# Designing a minibinder against a Coprobacillaceae MSCRAMM family protein

This site posed a mixed chemical problem: a greasy helix ending in arginines lay beside strands and loops offering lysines and exposed backbone. A binder had to cover nonpolar surface while satisfying polar groups. The target was a Coprobacillaceae MSCRAMM family protein, possibly just one domain. All structures here were computed, and every binding outcome is a prediction from a modelled interface, not a measurement.

Target sequence: NIEFAKNGNDGNKLLKGGEFQVISTKTKQITDKWTSGEHIFDVTEDMKAKLMAGETVSDMYVDIEDDSSTYYRISKNEGRDDYRLLMQANGETKYYNIDINGDETTHMIRGTAEDQEYVITELKSPDGYATAEPVTFKTDEDKNLTVEMTDEITQFEFYKKDITSQEELEGATLQIKDKNGNIVDEWVSGKTPHKITGLTVGQTYTMIEVIAPVNYKIAQNKEFTVSDTGEVQKITMYDELMPVAKKVKTGDLSNPFSYLVLTGVAVLGMSLVYYRRKKSC

Starting binder: LAEVVAILVSVVRAFKRKYGEDAFDDADIFEFLFFMLRYLFYVQGYSVREVNQIYNRFVREYGFDPNSPDTQQGNRDLNELLDEFEAYDAAQ

Structure prediction before any mutation:
């Protein structure tokens, strides 16, 4: 038996959604393909209770209308937190390793011949991880083999700087939004860059300045796309400090009559906008 | 500054209540805001920094989506307006 274990360098053992293939180096043909963490079997609450008690669960399912039958058996893998699923249908037997919910834990590699060399390639990494380098293994008839692949979590550092001084700029309120407009993170800039892990390779995100620091002009949004790497990816957004200008203040809104004048001007302004909209129609 | 922003937001909301939410789009509200920023700068003598602060507080308190095309255009237009005001101050 040849078993494939997919891990993250952040300690996550069950990485769902990775896509993999196995190619024979001899024949150059694809001998297996799968998606990690797929749901394989619906484990009922009764089955869970028995499995957690250490019992083996099996049954035969017959579909009279299709003249078909399926046999299954689930037993705990000794010394492990997962279960071996055997399924028999149409004269074919398949083996899986599943968790208590029926999701594949490690993949039982299929289609291999004795004493041959194969390459596992990660075609698509799970969300939040970069793809790993291909892994080569050789089959041996007398040994169980575990092949491991470790993905690196994606890492970003976000810098907020004064464009003139090139120093870190404190006090900006910043957001990261995904392509659908969801807020992935929000923070206030400090003396050090802000770190985000687990952004999805190939997706485009937007860094947004919601509030600029006092006396700074607000920055334009900055789009970025996640590269397929576990190395730190750096994004910098700059703000420009406004110059100090000589100013003679002629208005003062500290008294109640000033507020009445302002309100009147604002009503005029909205009325002009309303008139222009009406005229354009 | 907080009082100025509150008045501007209140006037916009009053017009939207009277004429309907559909009567004004975001671009219309930015047009109003820039009209008021020019008034505050040229007539009332507000500084470039005060105008910038009023704009940013208005955007937050009115509740514009920071990522929307209209808000991004407003931010670009603001920076152009601030440059205009800085040039005016320098010429004085």
């Amino acid at each position: 038996n040849i078993e494939f274990a997919k891990n993250g360098n952040d300690g996550n053992k069950l990485l769902k959604g990775g896509e993999f293939q196995v190619i024979s180096t001899k024949t150059k043909q694809i001998t297996d393909k799968w998606t990690s963490g797929e749901h394989i079997f619906d484990v009922t609450e009764d089955m869970k209770a028995k499995l957690m008690a250490g019992e083996t669960v099996s049954d035969m399912y017959v579909d009279i209308e299709d003249d078909s039958s399926t046999y299954y058996r689930i037993s705990k893998n000794e010394g492990r937190d997962d279960y071996r699923l055997l399924m028999q249908a149409n004269g074919e037997t398949k083996y899986y390793n599943i968790d208590i919910n029926g999701d594949e834990t490690t993949h039982m590699i299929r289609g291999t011949a004795e004493d041959q060399e194969y390459v596992i390639t990660e075609l698509k990494s799970p969300d939040g991880y970069a793809t790993a380098e291909p892994v080569t293994f050789k089959t041996d008839e007398d040994k169980n083999l575990t092949v491991e692949m470790t993905d690196e979590i994606t890492q970003f550092e976000f810098y907020k700087k004064d464009i003139t001084s090139q120093e870190e700029l404190e006090g900006a309120t910043l957001q990261i939004k995904d392509k659908n407009g969801n807020i992935v993170d929000e923070w206030v800039s400090g003396k050090t860059p802000h770190k985000i892990t687990g952004l999805t390779v190939g997706q485009t995100y937007t860094m947004i300045e919601v509030i600029a620091p006092v006396n700074y002009k607000i920055a334009q949004n900055k789009e970025f796309t996640v590269s397929d790497t576990g190395e730190v990816q750096k994004i910098t957004m700059y703000d420009e400090l406004m110059p100090v200008a000589k100013k003679v203040k002629t208005g003062d809104l500290s008294n109640p009559f000033s507020y009445l004048v302002l309100t009147g001007v604002a009503v005029l302004g909205m009325s002009l906008v309303y008139y222009r909209r009406k005229k354009s129609c | 500054l907080a009082e100025v922003v509150a008045i501007l937001v209140s006037v916009v909301r009053a017009f939207k209540r009277k004429y309907g939410e559909d009567a004004f789009d975001d671009a219309d509200i930015f047009e109003f805001l820039f009209f008021m920023l020019r008034y505050l700068f040229y007539v009332q003598g507000y500084s470039v920094r005060e105008v910038n602060q009023i704009y940013n507080r208005f955007v937050r308190e009115y509740g514009f989506d920071p990522n929307s095309p209209d808000t991004q255009q407003g931010n670009r237009d603001l920076n152009e307006l601030l440059d205009e005001f800085e040039a005016y101050d320098a010429a004085q």

All mutations were in the binder, and the contact partners named belong to the target. Each step was compared with the working design, the best so far.

## The target helix and neighboring loops

Step 1 combined Phe15Ile, Phe35Trp, Tyr39Phe and Asn52Asp. Phe15 had touched target Val267, Met270 and Ser271; Phe35, Gly269 and Leu272; Tyr39, Val265; and Asn52, Met242 and the Tyr216 backbone. Modelled in complex, the variant seemed no different as a binder and was not kept. Trp35 covered more helix, but Ile15 covered less and Asp52 lost the backbone hydrogen bond, so the effects may have cancelled.

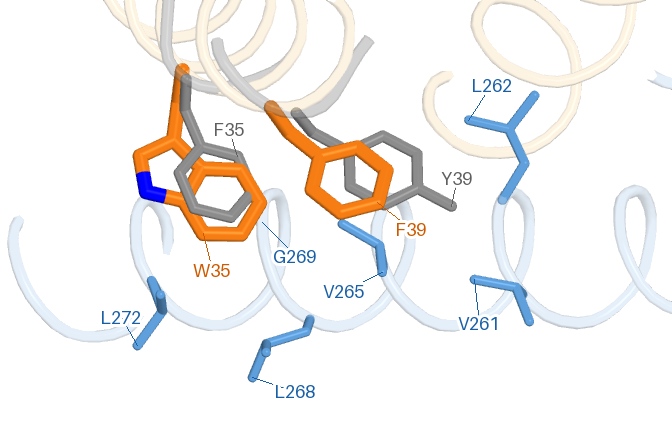
Phe35Trp and Tyr39Phe near target Val265 and Leu272, with old side chains gray, new ones orange and target residues blue. Only one of the repeated predictions is pictured each time, with dashes for its possible hydrogen bonds; the discussion ignores those that don't recur across predictions.

Step 2 made Glu50Leu and Asn56Gln. Glu50 had formed a salt bridge with target Lys249, while Asn56 grazed Ile218. The pair was predicted to be unfavorable to binding. No reliable complex emerged, leaving the cause open.

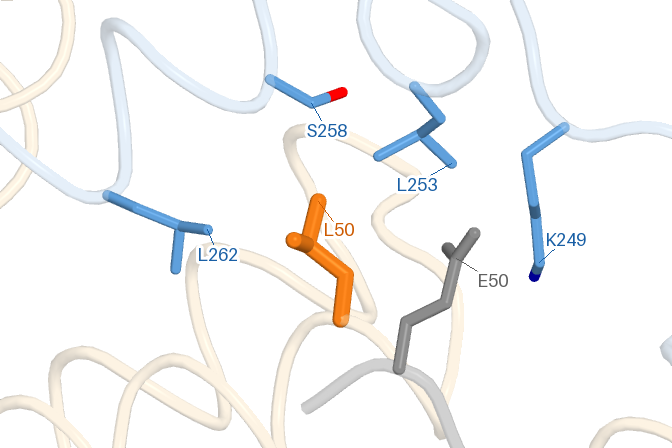
Glu50Leu near target Lys249 and Leu253.

Step 3 introduced Phe24Met and Arg49Met. Phe24 had rested on target Met270, Val273 and Tyr274; Arg49 had touched Asn215 and hydrogen-bonded to the Met242 backbone. These made for a far worse predicted binder. Its placement was uncertain, but methionine's inability to replace arginine's hydrogen bond may have contributed.

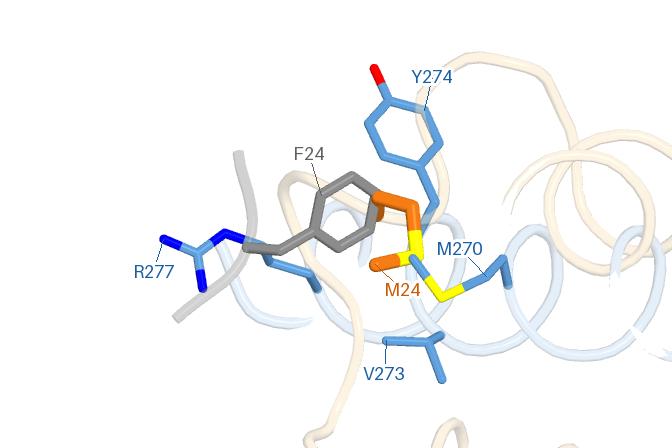
Phe24Met, overlaid on the earlier pose, near target Met270 and Tyr274.

Step 4 paired Leu40Tyr with Asn52Gln. Leu40 had brushed target Leu262, and Asn52 had bonded to the Tyr216 backbone. This binder was expected to underperform the working design. It could not be placed reliably, though a longer amide might have overshot its backbone partner.

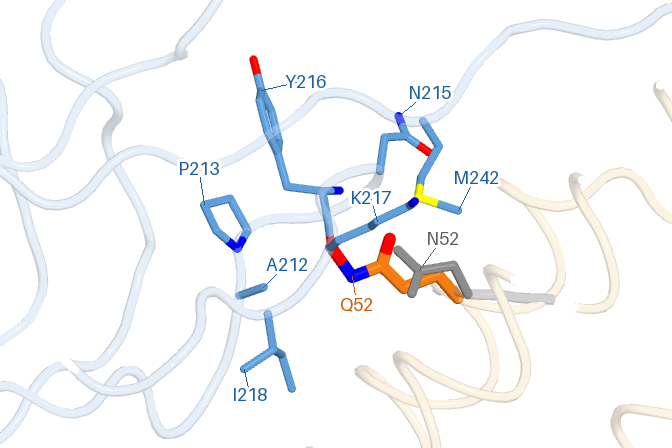
Asn52Gln near target Tyr216 and Met242.

## The charged borders

Step 5 combined Asp28Glu, Arg49Glu, Asp65Gly and Glu86Arg. The three acids had paired with target Arg277, Lys177 and Lys217, respectively, and Arg49 with the Met242 backbone. The modelled variant seemed a weaker binder. Glu28 kept its salt bridge and Glu49 reached the Val244 backbone, but Gly65 lost contact and Arg86 faced Lys217. Lost attraction and new repulsion probably both hurt.

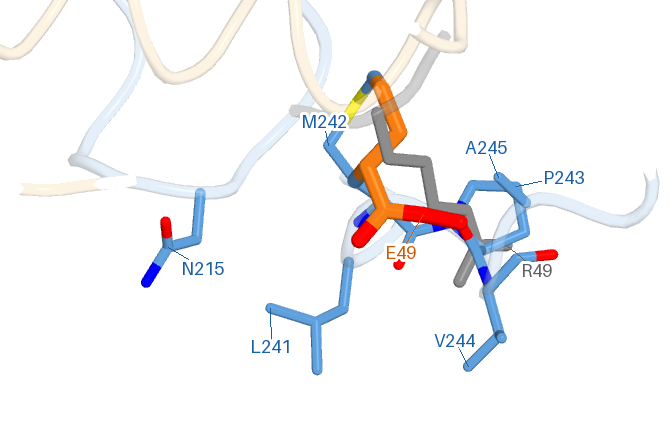
Arg49Glu near target Met242 and Val244.

Step 6 made Val12Thr, Ile29Ala, Asn75Leu and Arg76Ala. Val12 and, marginally, Ile29 had touched target Met270; Asn75 had met Ile218, and Arg76, Gln220. The set appeared strongly unfavorable to predicted binding. Without a dependable structure, no single mutation could be blamed.

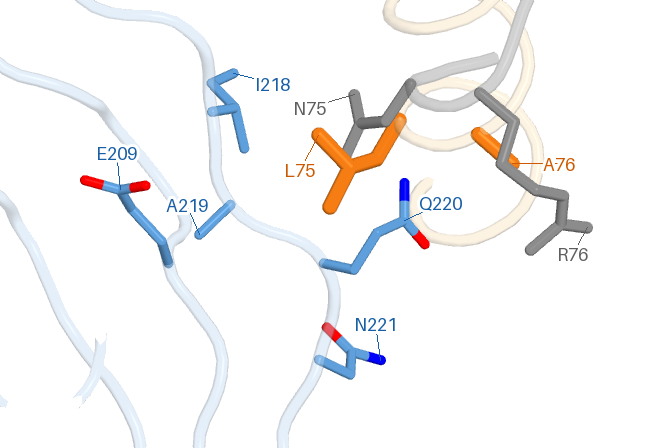
Asn75Leu and Arg76Ala near target Ile218 and Gln220.

Step 7 introduced Glu3Asn, Glu31Asp, Phe35Leu and Gln44Glu. Glu3 had touched target Tyr259; Glu31, Val273 and Arg276; Phe35, Gly269 and Leu272; and Gln44, faintly, the Lys249 loop. They made for an essentially unchanged predicted binder and were dropped. Asn3 hydrogen-bonded to Tyr259, Asp31 still paired with Arg276, and Glu44 bridged to Lys249, perhaps offsetting thinner packing at positions 31 and 35.

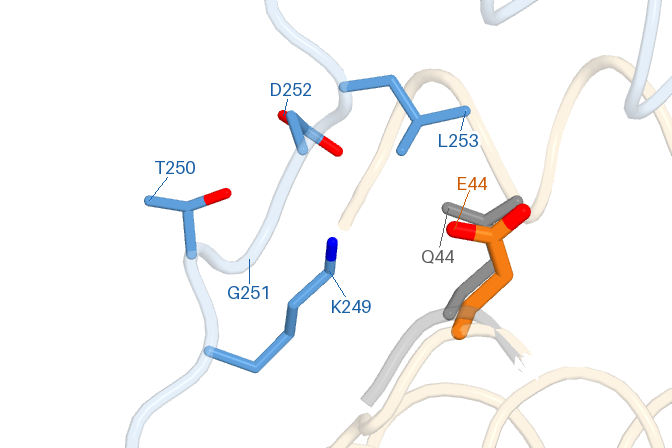
Gln44Glu near target Lys249 and Asp252.

Step 8 combined Glu3Gln, Phe15Leu, Asn52Gln and Pro66Asp. The original residues had contacted, among others, target Tyr259, Met270, Tyr216 and Val210, respectively. This binder was predicted to fall short of the working design. Its pose was unresolved, but Gln52 had now appeared in two setbacks, raising suspicion without proof.

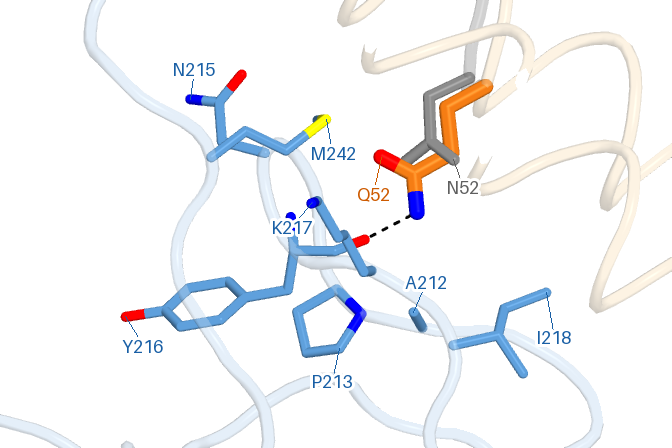
Asn52Gln beside target Tyr216 and Lys217.

## The loop leading into the target helix

Step 9 made Asp25Ser, Phe41Tyr, Gln44Glu and Val48Pro. Asp25 had paired with target Arg277; the others only skimmed Lys247, the Lys249 loop and Met242, respectively. The modelled variant seemed to bind about as well and was set aside. Ser25 lost the salt bridge and Glu44 formed none this time. Binder Asp28, which also paired with Arg277, may have sufficed.

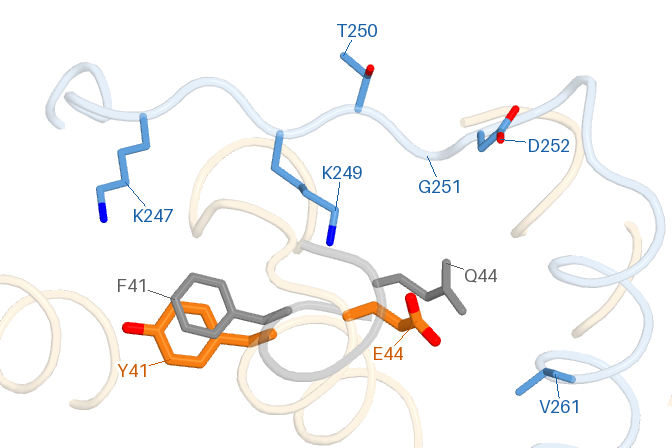
Gln44Glu and Phe41Tyr near target Lys247 and Lys249.

Step 10 introduced Val48Phe and Asn52Tyr. Val48 had grazed target Met242, while Asn52 lay against it and bonded to Tyr216. The pair seemed unfavorable to binding in the model. Phe48 reached Pro243 and Ala245, and Tyr52 bonded to the Ala212 and Tyr216 backbones, yet binder Arg49 lost its hold on Met242. The rings may have crowded it out.

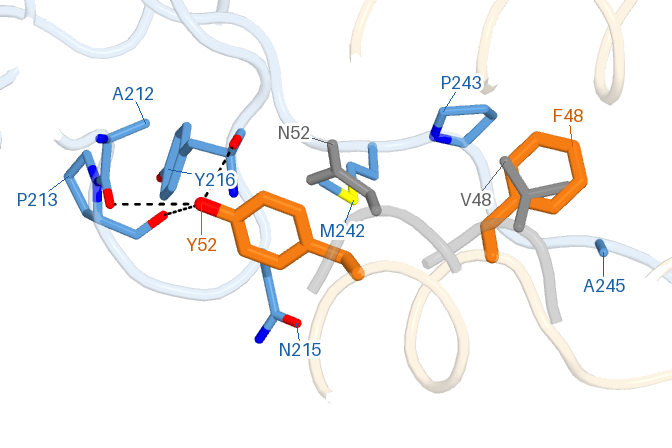
Asn52Tyr and Val48Phe near target Tyr216, Met242 and Pro243.

Step 11 paired Gly45Val with Asp83Thr. Gly45 had lain loosely by target Lys247, and Asp83 had bridged to Lys217. Predicted binding was about unchanged, so neither was kept. Val45 leaned on Lys247 and Thr83 gave up the bridge, possibly tolerable because binder Glu86 also served Lys217.

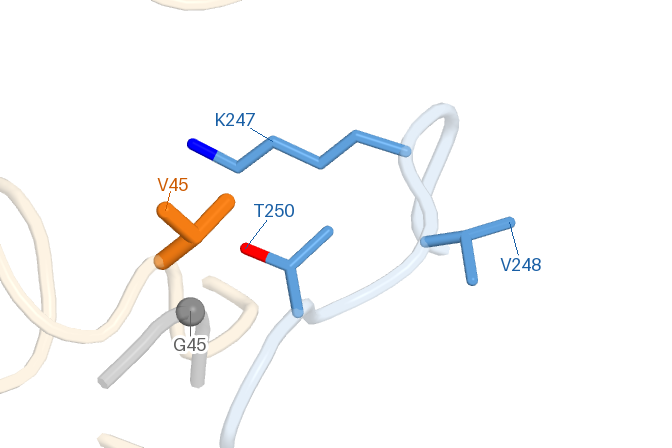
Gly45Val near target Lys247 and Thr250.

Step 12 combined Phe15Val, Tyr46Phe, Glu50Gln and Asp83Lys. Phe15 had covered target Val267, Met270 and Ser271, Tyr46 had touched Leu253, and the acids had paired with Lys249 and Lys217. This binder was expected to underperform the working design. Phe46 and Gln50 reached Gly251, but Val15 kept only Met270 and Lys83 made no lasting contact. Reduced helix coverage and added positive charge were plausible causes.

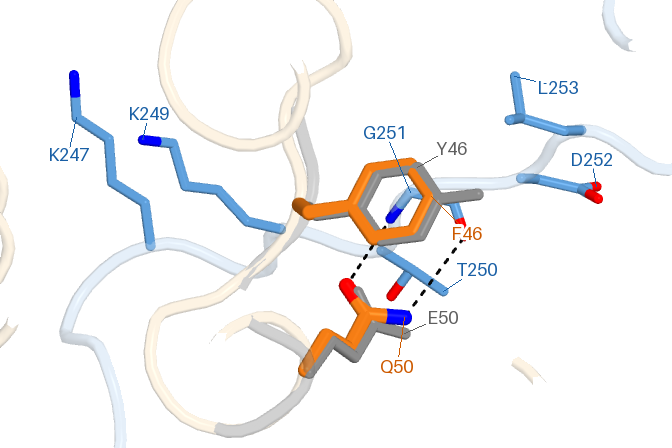
Tyr46Phe and Glu50Gln near target Lys249, Gly251 and Leu253.

## The strands and the helix face

Step 13 made Glu50Leu and Asn67Gly. Glu50 had paired with target Lys249; Asn67 had touched Ile208 and hydrogen-bonded to Asn221. The modelled variant seemed a far stronger binder and became the working design. Both new residues made only faint contact, while binder Leu82 gained Met242, hardly enough to explain the gain. Glycine may have relaxed the binder's loop, but it was never tested alone.

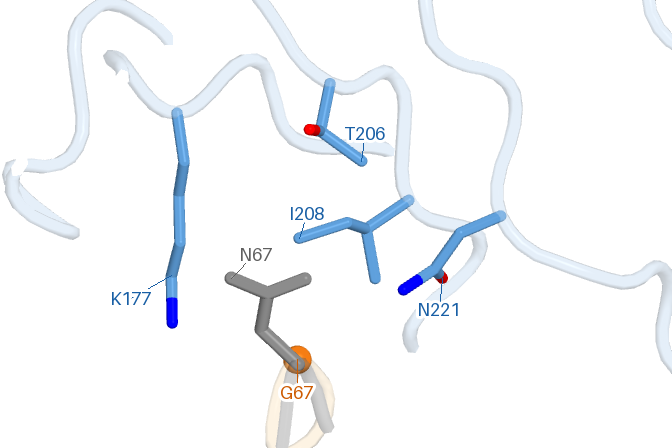
Asn67Gly near target Lys177, Ile208 and Asn221.

Step 14 introduced Phe24Tyr and Asp89Asn. Phe24 had rested on target Met270, Val273 and Tyr274, while Asp89 now only brushed Lys246. The pair was predicted to be highly unfavorable to binding. No trustworthy arrangement was found, so the added hydroxyl and lost charge could not be disentangled.

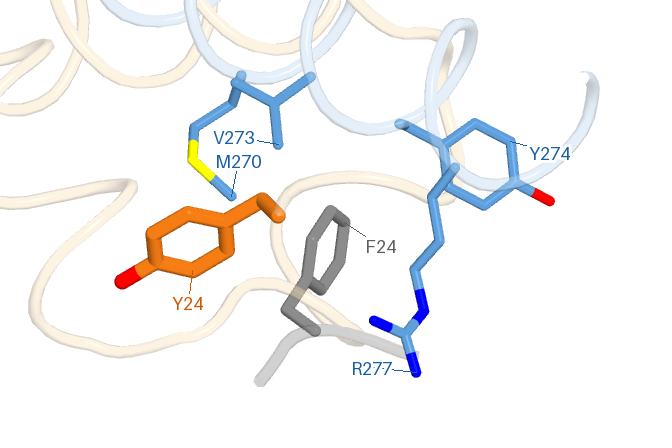
Phe24Tyr, overlaid on the earlier pose, near target Val273 and Tyr274.

Step 15 paired Phe35Trp with Asn75Ser. Phe35 had touched target Gly269 and Leu272, and Asn75, Ile218. These made for a worse predicted binder. Trp35 again added Val265 and Leu268, while Ser75 withdrew from Ile218. Since tryptophan had been tolerated in step 1, serine was the likelier culprit.

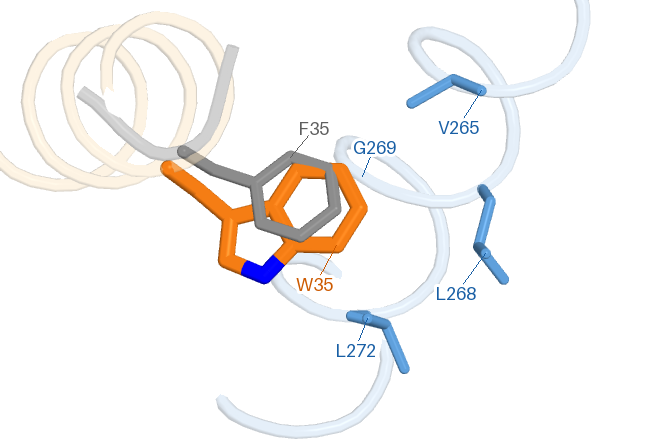
Phe35Trp near target Val265, Leu268 and Leu272.

Step 16 combined Phe24Ser, Val48Pro, Asn56Gln and Asp83Glu. Phe24 had covered target Met270, Val273 and Tyr274, Val48 now lay on Met242, Asn56 grazed Ile218, and Asp83 bridged to Lys217. This binder was predicted to outperform the working design and replaced it. Ser24, Pro48 and Glu83 made little contact, but binder Phe15 and Ala23 took up Tyr274. Gln56 lay against Ile211 and Ile218 and bonded to the Ala212 and Tyr216 backbones. Its extra reach plausibly helped, although the same mutation had accompanied a loss in step 2, so context evidently mattered.

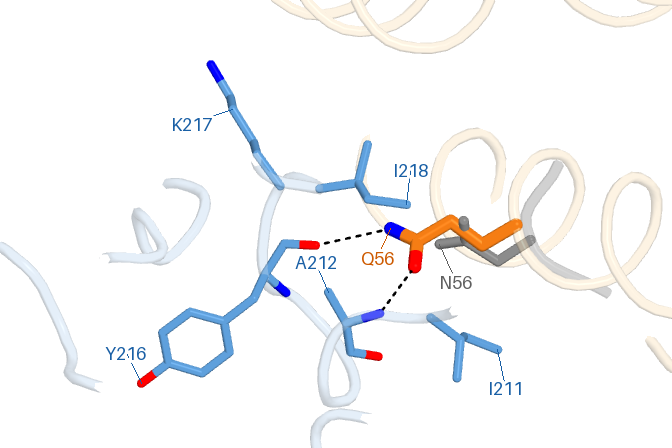
Asn56Gln near target Ile211, Ala212, Tyr216 and Ile218.

## The whole interface

The best design carried Phe24Ser, Val48Pro, Glu50Leu, Asn56Gln, Asn67Gly and Asp83Glu. It was predicted to bind far better than the start, with a confidently modelled interface.

Final binder: LAEVVAILVSVVRAFKRKYGEDASDDADIFEFLFFMLRYLFYVQGYSPRLVNQIYQRFVREYGFDPGSPDTQQGNRDLNELLEEFEAYDAAQ

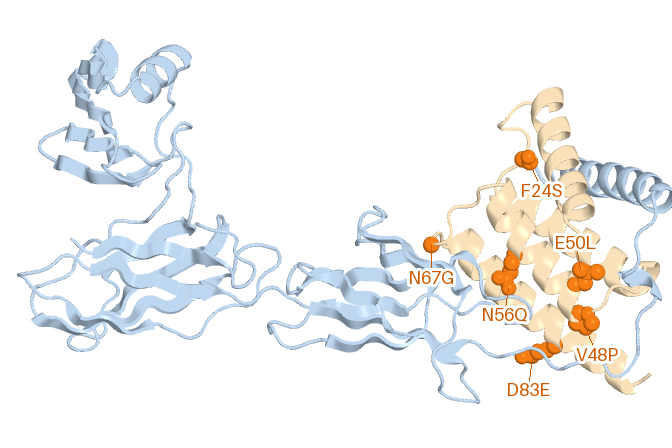
The final complex, with the target pale blue, the binder pale orange and mutated side chains as orange spheres.

The predictions favored nonpolar cover for the target helix, supplied by binder Ile7, Val11, Phe15, Phe32, Met36 and Tyr39. Target Arg276, Arg277, Lys177 and Lys217 were met by acids, notably binder Glu31, Asp28, Asp65 and Glu86. Exposed target backbone suited hydrogen-bonding side chains at binder Arg49, Asn52, Gln56, Gln72 and Asn79. Leu50 with Gly67 gave the largest predicted gain.

Although mutations were never tested singly, the predictions argued against enlarging Asn52, replacing Arg49 or Asn75, and putting positive charge near target Lys217. Extra aromatic bulk brought no predicted gain, even when it added contacts.